# Designing a minibinder for a Cellulomonas YbaB/EbfC DNA-binding family protein

Target sequence: MRTDVWLADLQEQARRRLEDAAELQSRVAQVRATASDRSGTVTVTVDATGHLLDVQYASVGDLTPERLRTATLEAVAAARAAGDAQLVRATEGLVGAESLQDMVRGRVPEETRTALESELARYRDDAGRDAVR

Starting binder: SALILNVMLMVEIIIENLIAIRKFVDATKDDDDFEEVKKAARKMVKQFKEAFEDVVEKYGDLISDDLQEKVKKLIELLQKKIDSYS

Predicted starting complex, target first:
Amino acid sequence: MRTDVWLADLQEQARRRLEDAAELQSRVAQVRATASDRSGTVTVTVDATGHLLDVQYASVGDLTPERLRTATLEAVAAARAAGDAQLVRATEGLVGAESLQDMVRGRVPEETRTALESELARYRDDAGRDAVR
Amino acid sequence: SALILNVMLMVEIIIENLIAIRKFVDATKDDDDFEEVKKAARKMVKQFKEAFEDVVEKYGDLISDDLQEKVKKLIELLQKKIDSYS
Repeated sequence: MRTDVWLADLQEQARRRLEDAAELQSRVAQVRATASDRSGTVTVTVDATGHLLDVQYASVGDLTPERLRTATLEAVAAARAAGDAQLVRATEGLVGAESLQDMVRGRVPEETRTALESELARYRDDAGRDAVR
Repeated sequence: SALILNVMLMVEIIIENLIAIRKFVDATKDDDDFEEVKKAARKMVKQFKEAFEDVVEKYGDLISDDLQEKVKKLIELLQKKIDSYS
């Protein structure tokens, strides 16, 4: 009975976490952020990871290549900042901003990493006590 | 990008459950039904080991070598711990 309850509880926890992961993925996939440089010359749209989806130009008749380069870089930076803000808002309630930041960089959240390191350290301490001399 | 989130969440779930199994085994080691607990714990650890191996096979290039090694080590140590109870 206790083992059956423990097994069922563990499986339910895993199920809930997988559902949260699917919802998170759905919200992240819907992020689209659009922004322009200060003069409105270049408009950029990005996804949640900052990948460029679109670039649009207003009139460029009087722009030097250097001005166009600067406007483009400014528009990209602005779009990526807006995307980051939208991503945080879209995932609020499912994961904290710090955890999201870790995961998009290929790391488990800090709390879990700390728990993993502590767990491994526990085994090292046990091995020290169990060492044969 | 959205894929890496799923991969990291799967790895997180595996880590959390391996730790939960250890805690349950430790909490029940003096119980009359501990042999049943050990059998269930071995089965669950094997299932999470297989899940982790599948994740690494499919998505290993999204998981750092350091993280892979630490999780593999955690699984190994937990299996040895469960087997060490007579």

All structures and outcomes here are predictions from a structural model, plausible but unverified by experiment.

## Design 1

Q: Assess whether mutating the binder's Ala2 to Tyr, Arg22 to Met and Val71 to Leu damages binding.

A: It doesn't; predicted binding is stable. Tyr2 extends from target Val28 to Ala29, Ala48 and Thr49, while Met22 gives up a salt bridge to target Glu119, so gain and loss may cancel. Leu71 makes no lasting contact. The starting binder remains the parent sequence, the best so far.

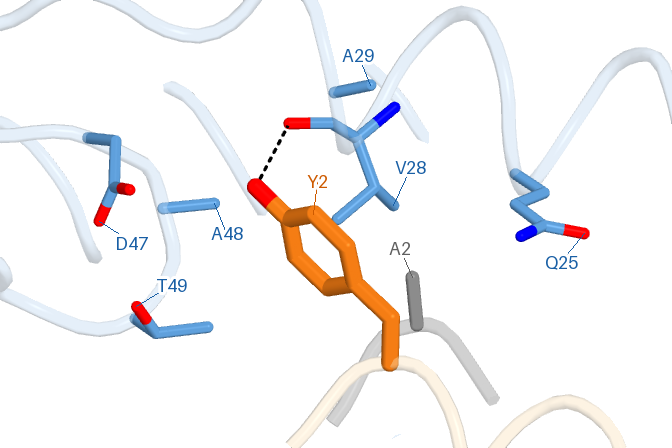
Ala2 to Tyr near target Val28, Ala29, Ala48 and Thr49, with the old side chain gray, the new orange and target residues blue. Each close-up shows one of several predicted models, with close polar atoms joined by dashes; a bond that most other predictions lack is treated as absent in the text.

## Design 2

Q: Is the variant with Ile4 to Asp, Glu12 to Lys and Lys81 to Arg worth pursuing?

A: Yes, it is predicted to bind better and becomes the parent sequence. Arg81 adds a salt bridge to target Asp126. Asp4 keeps the old contacts, and Lys12 still lies against target Pro109 and Thr112 but loses the salt bridge to Arg17. Binder Ser1 and Leu5 gain backbone hydrogen bonds to target Val104 and Met103. No single mutation can be credited.

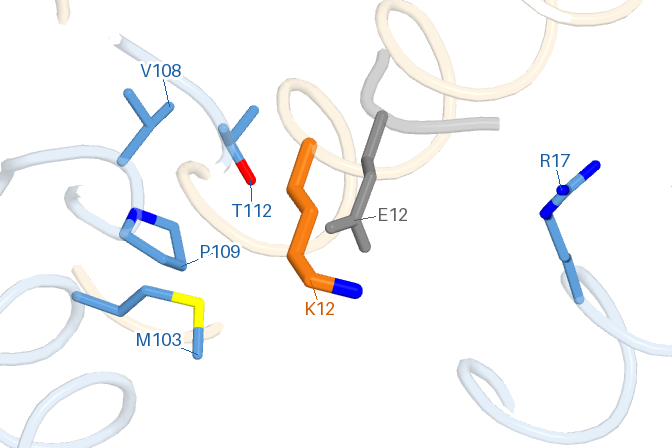
Glu12 to Lys, with target Arg17, Pro109 and Thr112.

## Design 3

Q: What would you expect Lys70 to Arg to do to binding strength?

A: Probably nothing. Arginine keeps the packing against target Leu116 and Leu120 but drops the salt bridge to Glu117, which therefore seems dispensable. The parent sequence stays.

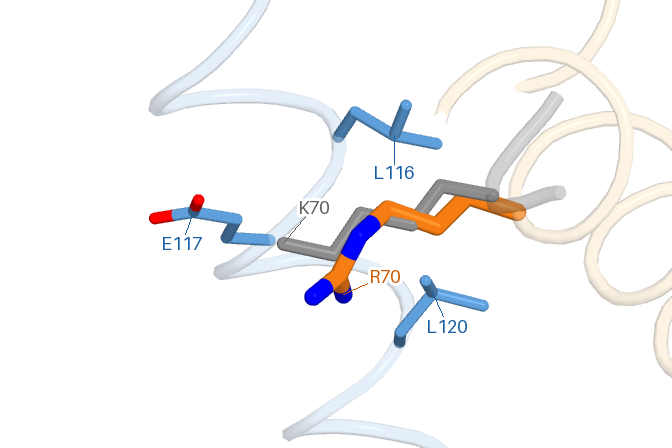
Lys70 to Arg, with target Leu116, Glu117 and Leu120.

## Design 4

Q: Assess whether Phe24 to Trp, Leu74 to Trp and Arg81 to Ile damage binding.

A: They don't; modelled binding holds steady. Trp24 meets the same target residues as phenylalanine (Trp6, Leu7 and Leu10), Trp74 loses target Leu120, and Ile81 cannot pair with target Asp126. The larger rings bring no evident benefit, and none of the mutations is kept.

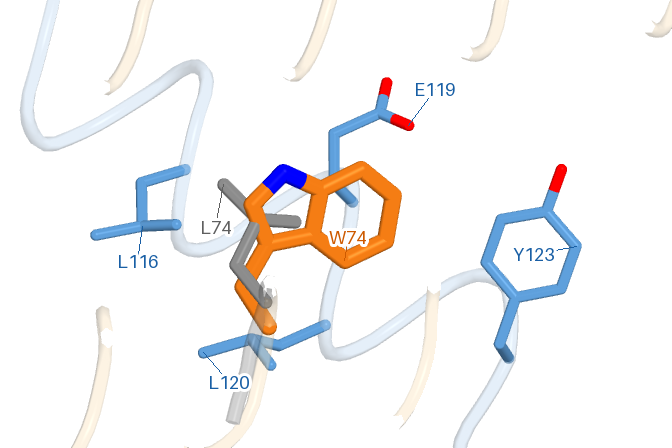
Leu74 to Trp, with target Leu116, Glu119, Leu120 and Tyr123.

## Design 5

Q: Is the Glu36 to Asn variant worth pursuing?

A: Not for binding, which is predicted to be unchanged. Asn36, in the second helix, gains contact with target Thr3, but binder Phe24 slips off target Leu7 and Leu10. Glu36 stays.

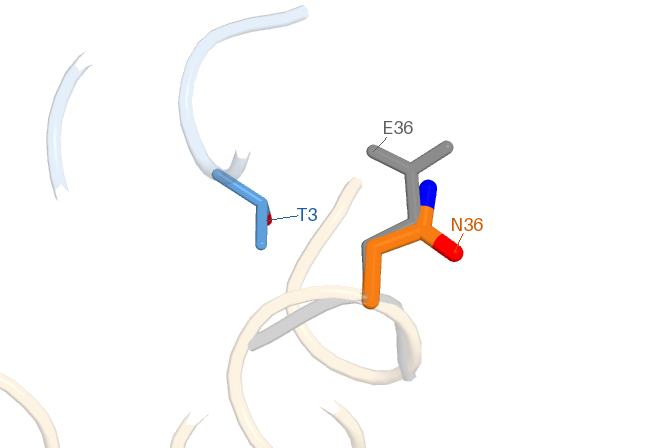
Glu36 to Asn near target Thr3, with the old binder laid onto the new pose.

## Design 6

Q: How would you expect Leu3 to Gln to affect binding, if at all?

A: Probably very little. Neither side chain holds a contact with the target in this pose, which may be why a polar replacement is tolerated. Leu3 stays.

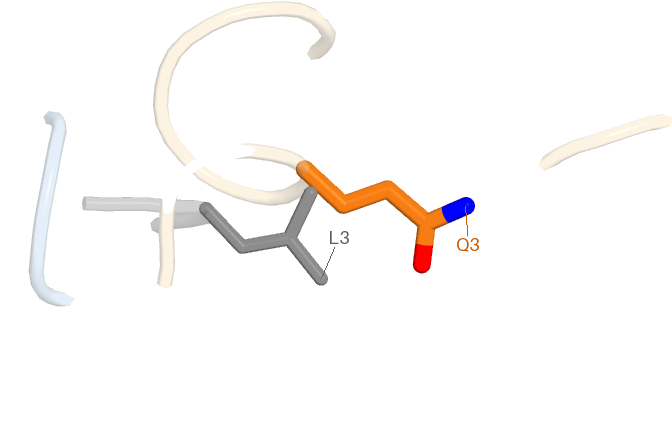
Leu3 to Gln, with no target residue close enough to draw.

## Design 7

Q: Assess whether Arg22 to His damages binding.

A: It doesn't; computed binding is about the same. Arginine pairs with target Glu119 but sits near the like-charged Arg122. Histidine instead hydrogen-bonds to target Glu119 and Tyr123, apparently an even trade. Arg22 stays.

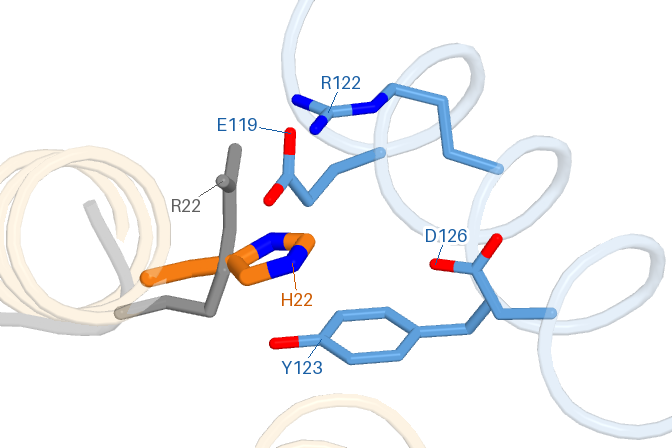
Arg22 to His, with target Glu119, Arg122 and Tyr123.

## Design 8

Q: Is the variant with Ile13 to Glu, Thr28 to Leu and Glu36 to His worth pursuing?

A: Not for binding; no change is predicted. Glu13 rests against target Arg17 without forming a salt bridge, and binder Glu16 loses its own bridge to that arginine. Leu28 touches target Trp6 as threonine did, and His36 only grazes the target. The parent sequence stands.

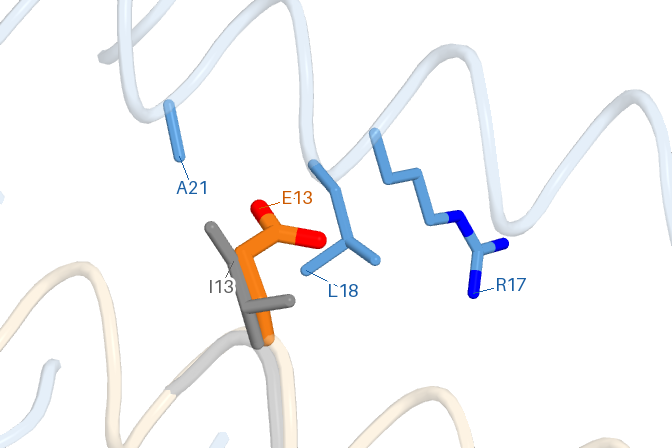
Ile13 to Glu, with target Arg17, Leu18 and Ala21.

## Design 9

Q: What would you expect Ser1 to Met to do to binding?

A: Probably weaken it. Met1 settles against target Thr49, and the backbone hydrogen bonds from binder residues 1 and 5 to target Val104 and Met103 disappear. The larger side chain may pull the binder's tip out of place. Ser1 stays.

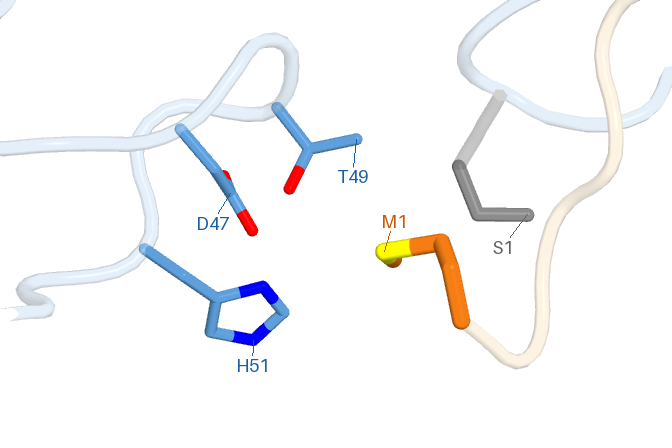
Ser1 to Met near target Asp47, Thr49 and His51, with the old binder laid onto the new pose.

## Design 10

Q: Assess whether Ser1 to Val, Val11 to Tyr and Ala40 to Leu damage binding.

A: They do; predicted binding suffers. Val1 touches target Val104, but the same two backbone hydrogen bonds vanish. Tyr11 and Leu40 simply keep their contacts with target Val108 and Leu7. The echo of design 9 points to position 1, without isolating it. All three mutations are dropped.

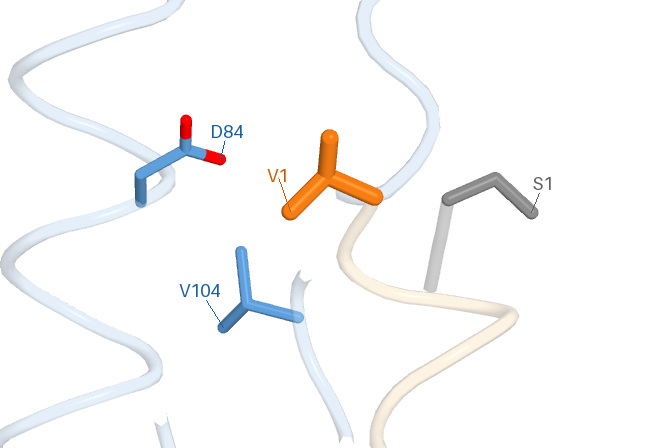
Ser1 to Val, with target Asp84 and Val104.

## Design 11

Q: Is the Asn6 to Pro variant worth pursuing?

A: Yes, it binds better in the model and becomes the parent sequence. Asparagine touches target Gln25, and proline adds Leu24. Binder Ala2, Leu3 and Leu5 now reach target Leu87, Thr49 and Leu24, although Leu5 loses its backbone hydrogen bond. Proline's rigid ring, so near the start of the first helix, may hold the tip in a shape that packs better.

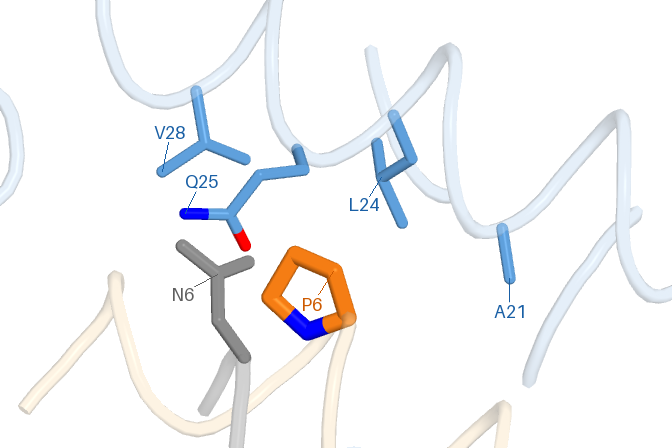
Asn6 to Pro, with target Ala21, Leu24, Gln25 and Val28.

## Design 12

Q: What would you expect from Ile13 to Asn, Phe24 to His and Tyr59 to Ala?

A: Probably stronger binding, so this becomes the parent sequence. Asn13 keeps only target Arg17, His24 keeps only target Trp6, and Ala59 gives up a glancing contact with target Gln25. Meanwhile binder Leu5 gains target Leu87, and binder Glu16 hydrogen-bonds to target Thr112. The mutated residues all touch less, so their contacts do not explain the gain.

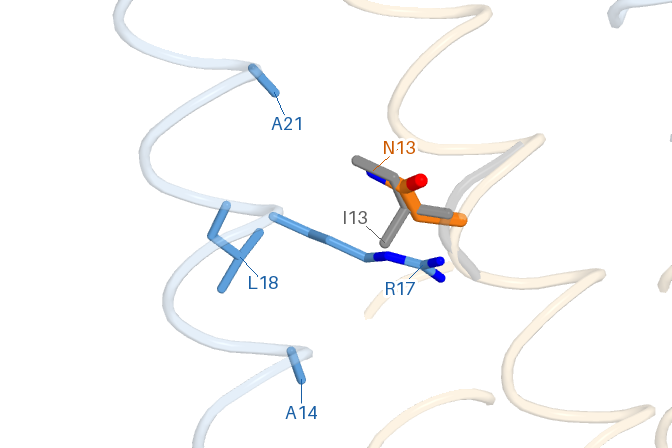
Ile13 to Asn, with target Ala14, Arg17, Leu18 and Ala21.

## Design 13

Q: Assess whether Pro6 to Gly damages binding.

A: It does; predicted binding falls sharply. Glycine hardly reaches target Gln25, binder Ala2 leaves target Ala48 and Leu87, and binder Leu3 leaves target Thr49. This supports the idea that a rigid residue here positions the tip. Pro6 stays.

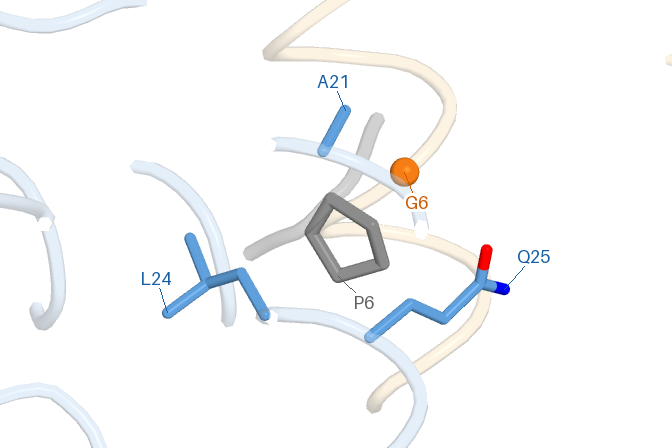
Pro6 to Gly, with target Ala21, Leu24 and Gln25.

## Design 14

Q: Is the variant with Leu5 to Ala, Met10 to Ser and Asn13 to Tyr worth pursuing?

A: Not for binding, which the model leaves unchanged. Leu5 nestles among target Leu24, Leu87, Leu100, Met103 and Val104, whereas alanine reaches only Met103. Ser10 just brushes target Ala21, and Tyr13 lies against target Arg17. New packing by binder Pro6, Leu9 and Glu16 may compensate. The parent sequence stays.

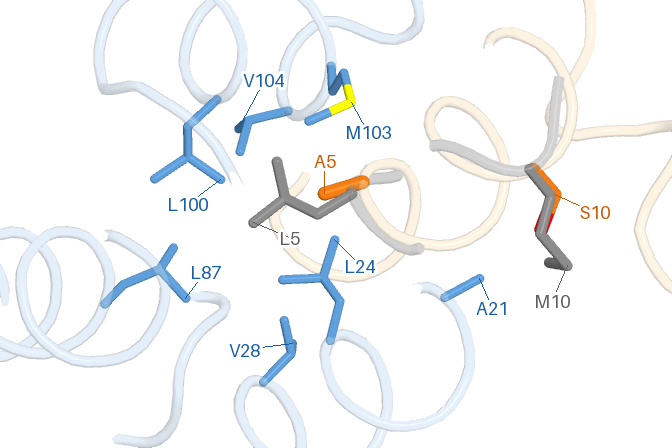
Leu5 to Ala and Met10 to Ser, with target Ala21, Leu24, Leu87, Leu100, Met103 and Val104.

## Design 15

Q: How would you expect Ala2 to Ser, Asn13 to Lys and His24 to Lys to affect binding?

A: They probably weaken it greatly. Ser2 loses target Ala48 and Leu87, and binder Ser1 loses its backbone hydrogen bond. Lys13 brings positive charge close to target Arg17, while Lys24 still touches target Trp6. Lost packing and repulsion are both plausible causes. Nothing is carried forward.

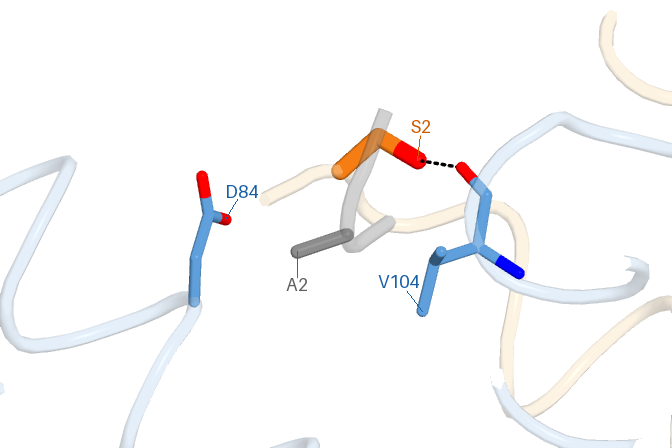
Ala2 to Ser near target Asp84 and Val104, with the old binder laid onto the new pose.

## Design 16

Q: Assess whether Met8 to Phe damages binding.

A: It does; modelled binding suffers. Both side chains meet target Met103, Gly106, Arg107 and Val108, but with phenylalanine, binder Asp4 and Leu5 lose target Gly106 and Leu87. A stiff ring may fit this loop less well than a flexible chain. Met8 stays.

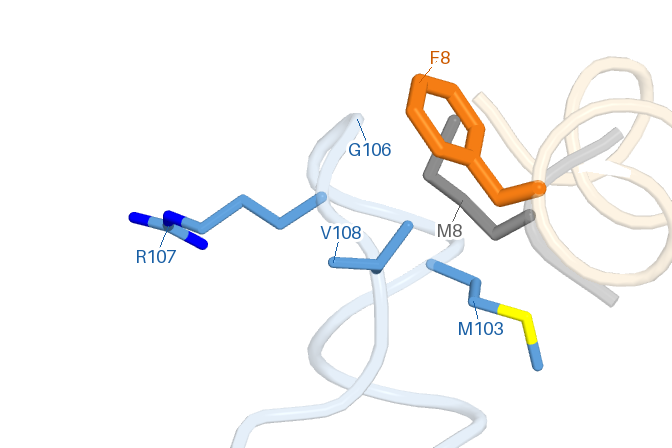
Met8 to Phe, with target Met103, Gly106, Arg107 and Val108.

## Design 17

Q: Is the variant with Ala2 to Leu, Glu16 to Gln and Arg22 to Lys worth pursuing?

A: No, it is predicted to bind far worse and is dropped. Leu2 adds target Val104 but may crowd binder Leu5, which loses that residue and Leu87. Neutral Gln16 forfeits the salt bridge to target Arg17, while Lys22 preserves the one to target Glu119. Positions 2 and 16 are the likelier causes.

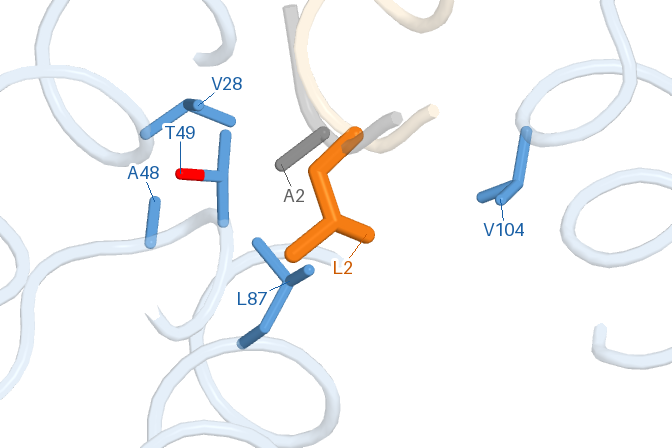
Ala2 to Leu, with target Ala48, Leu87 and Val104.

## Design 18

Q: What would you expect from Asn17 to His, His24 to Leu and Lys70 to Met?

A: Probably weaker binding. His17 packs against target Gln13 and Arg17 but loses asparagine's hydrogen bonds to them. Leu24 gains target Leu7 and Leu10 as binder Ile21 loses target Trp6 and Leu10. Met70 replaces the salt bridge to target Glu117 with packing. That bridge seems dispensable in design 3, so the other losses may matter more. The parent sequence stays.

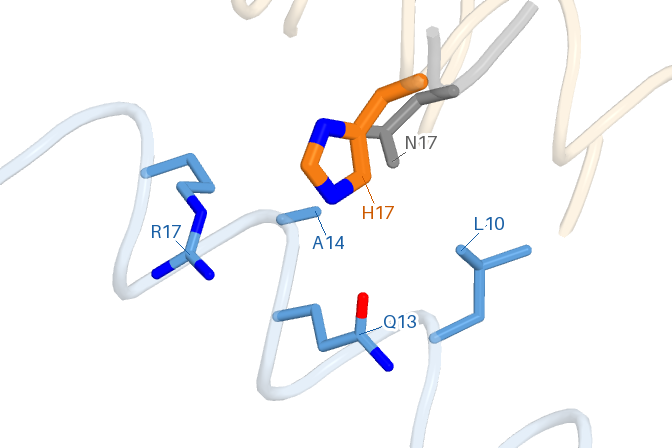
Asn17 to His, with target Gln13, Ala14 and Arg17.

## What this target wants

Design 12 is the best overall, with a confidently modelled interface and far better predicted binding than the start. It carries Ile4 to Asp, Asn6 to Pro, Glu12 to Lys, Ile13 to Asn, Phe24 to His, Tyr59 to Ala and Lys81 to Arg.

Final binder: SALDLPVMLMVKNIIENLIAIRKHVDATKDDDDFEEVKKAARKMVKQFKEAFEDVVEKAGDLISDDLQEKVKKLIELLQKRIDSYS

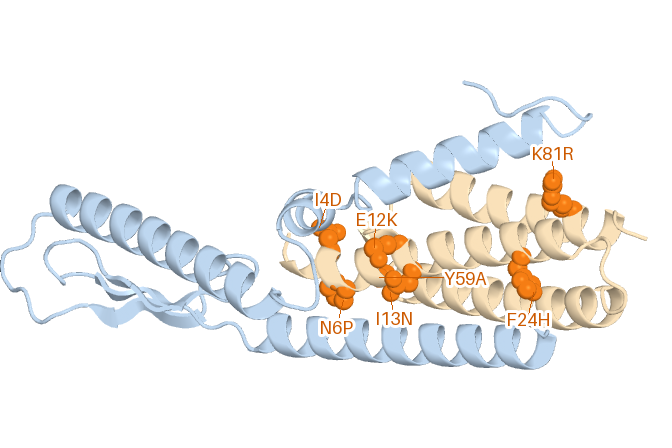
The final complex, with the target pale blue, the binder pale orange and side chains that differ from the start as orange spheres.

The binder's first helix carries most of the interface, and its tip is especially sensitive. The predictions favor a small Ser1 with its backbone bonded to target Val104, a compact Ala2 against target Ala48 and Leu87, a rigid Pro6, and a flexible, nonpolar Met8 along the target loop from Gly106 to Val108.

Further along, they favor polar partners for target Arg17, namely binder Glu16 and Asn17, although neither is mutated alone. Nonpolar binder residues 15, 74 and 77 cover target Leu116, Leu120 and Tyr123, while 21, 40 and 44 cover target Trp6, Leu7 and Leu10. Binder positions 22, 36 and 70 each tolerate a single substitution.

The predictions argue against methionine at binder position 1, glycine at 6 and phenylalanine at 8. Less certainly, because these come in combinations, they disfavor valine at 1, serine or leucine at 2, lysine at 13, glutamine at 16 and histidine at 17.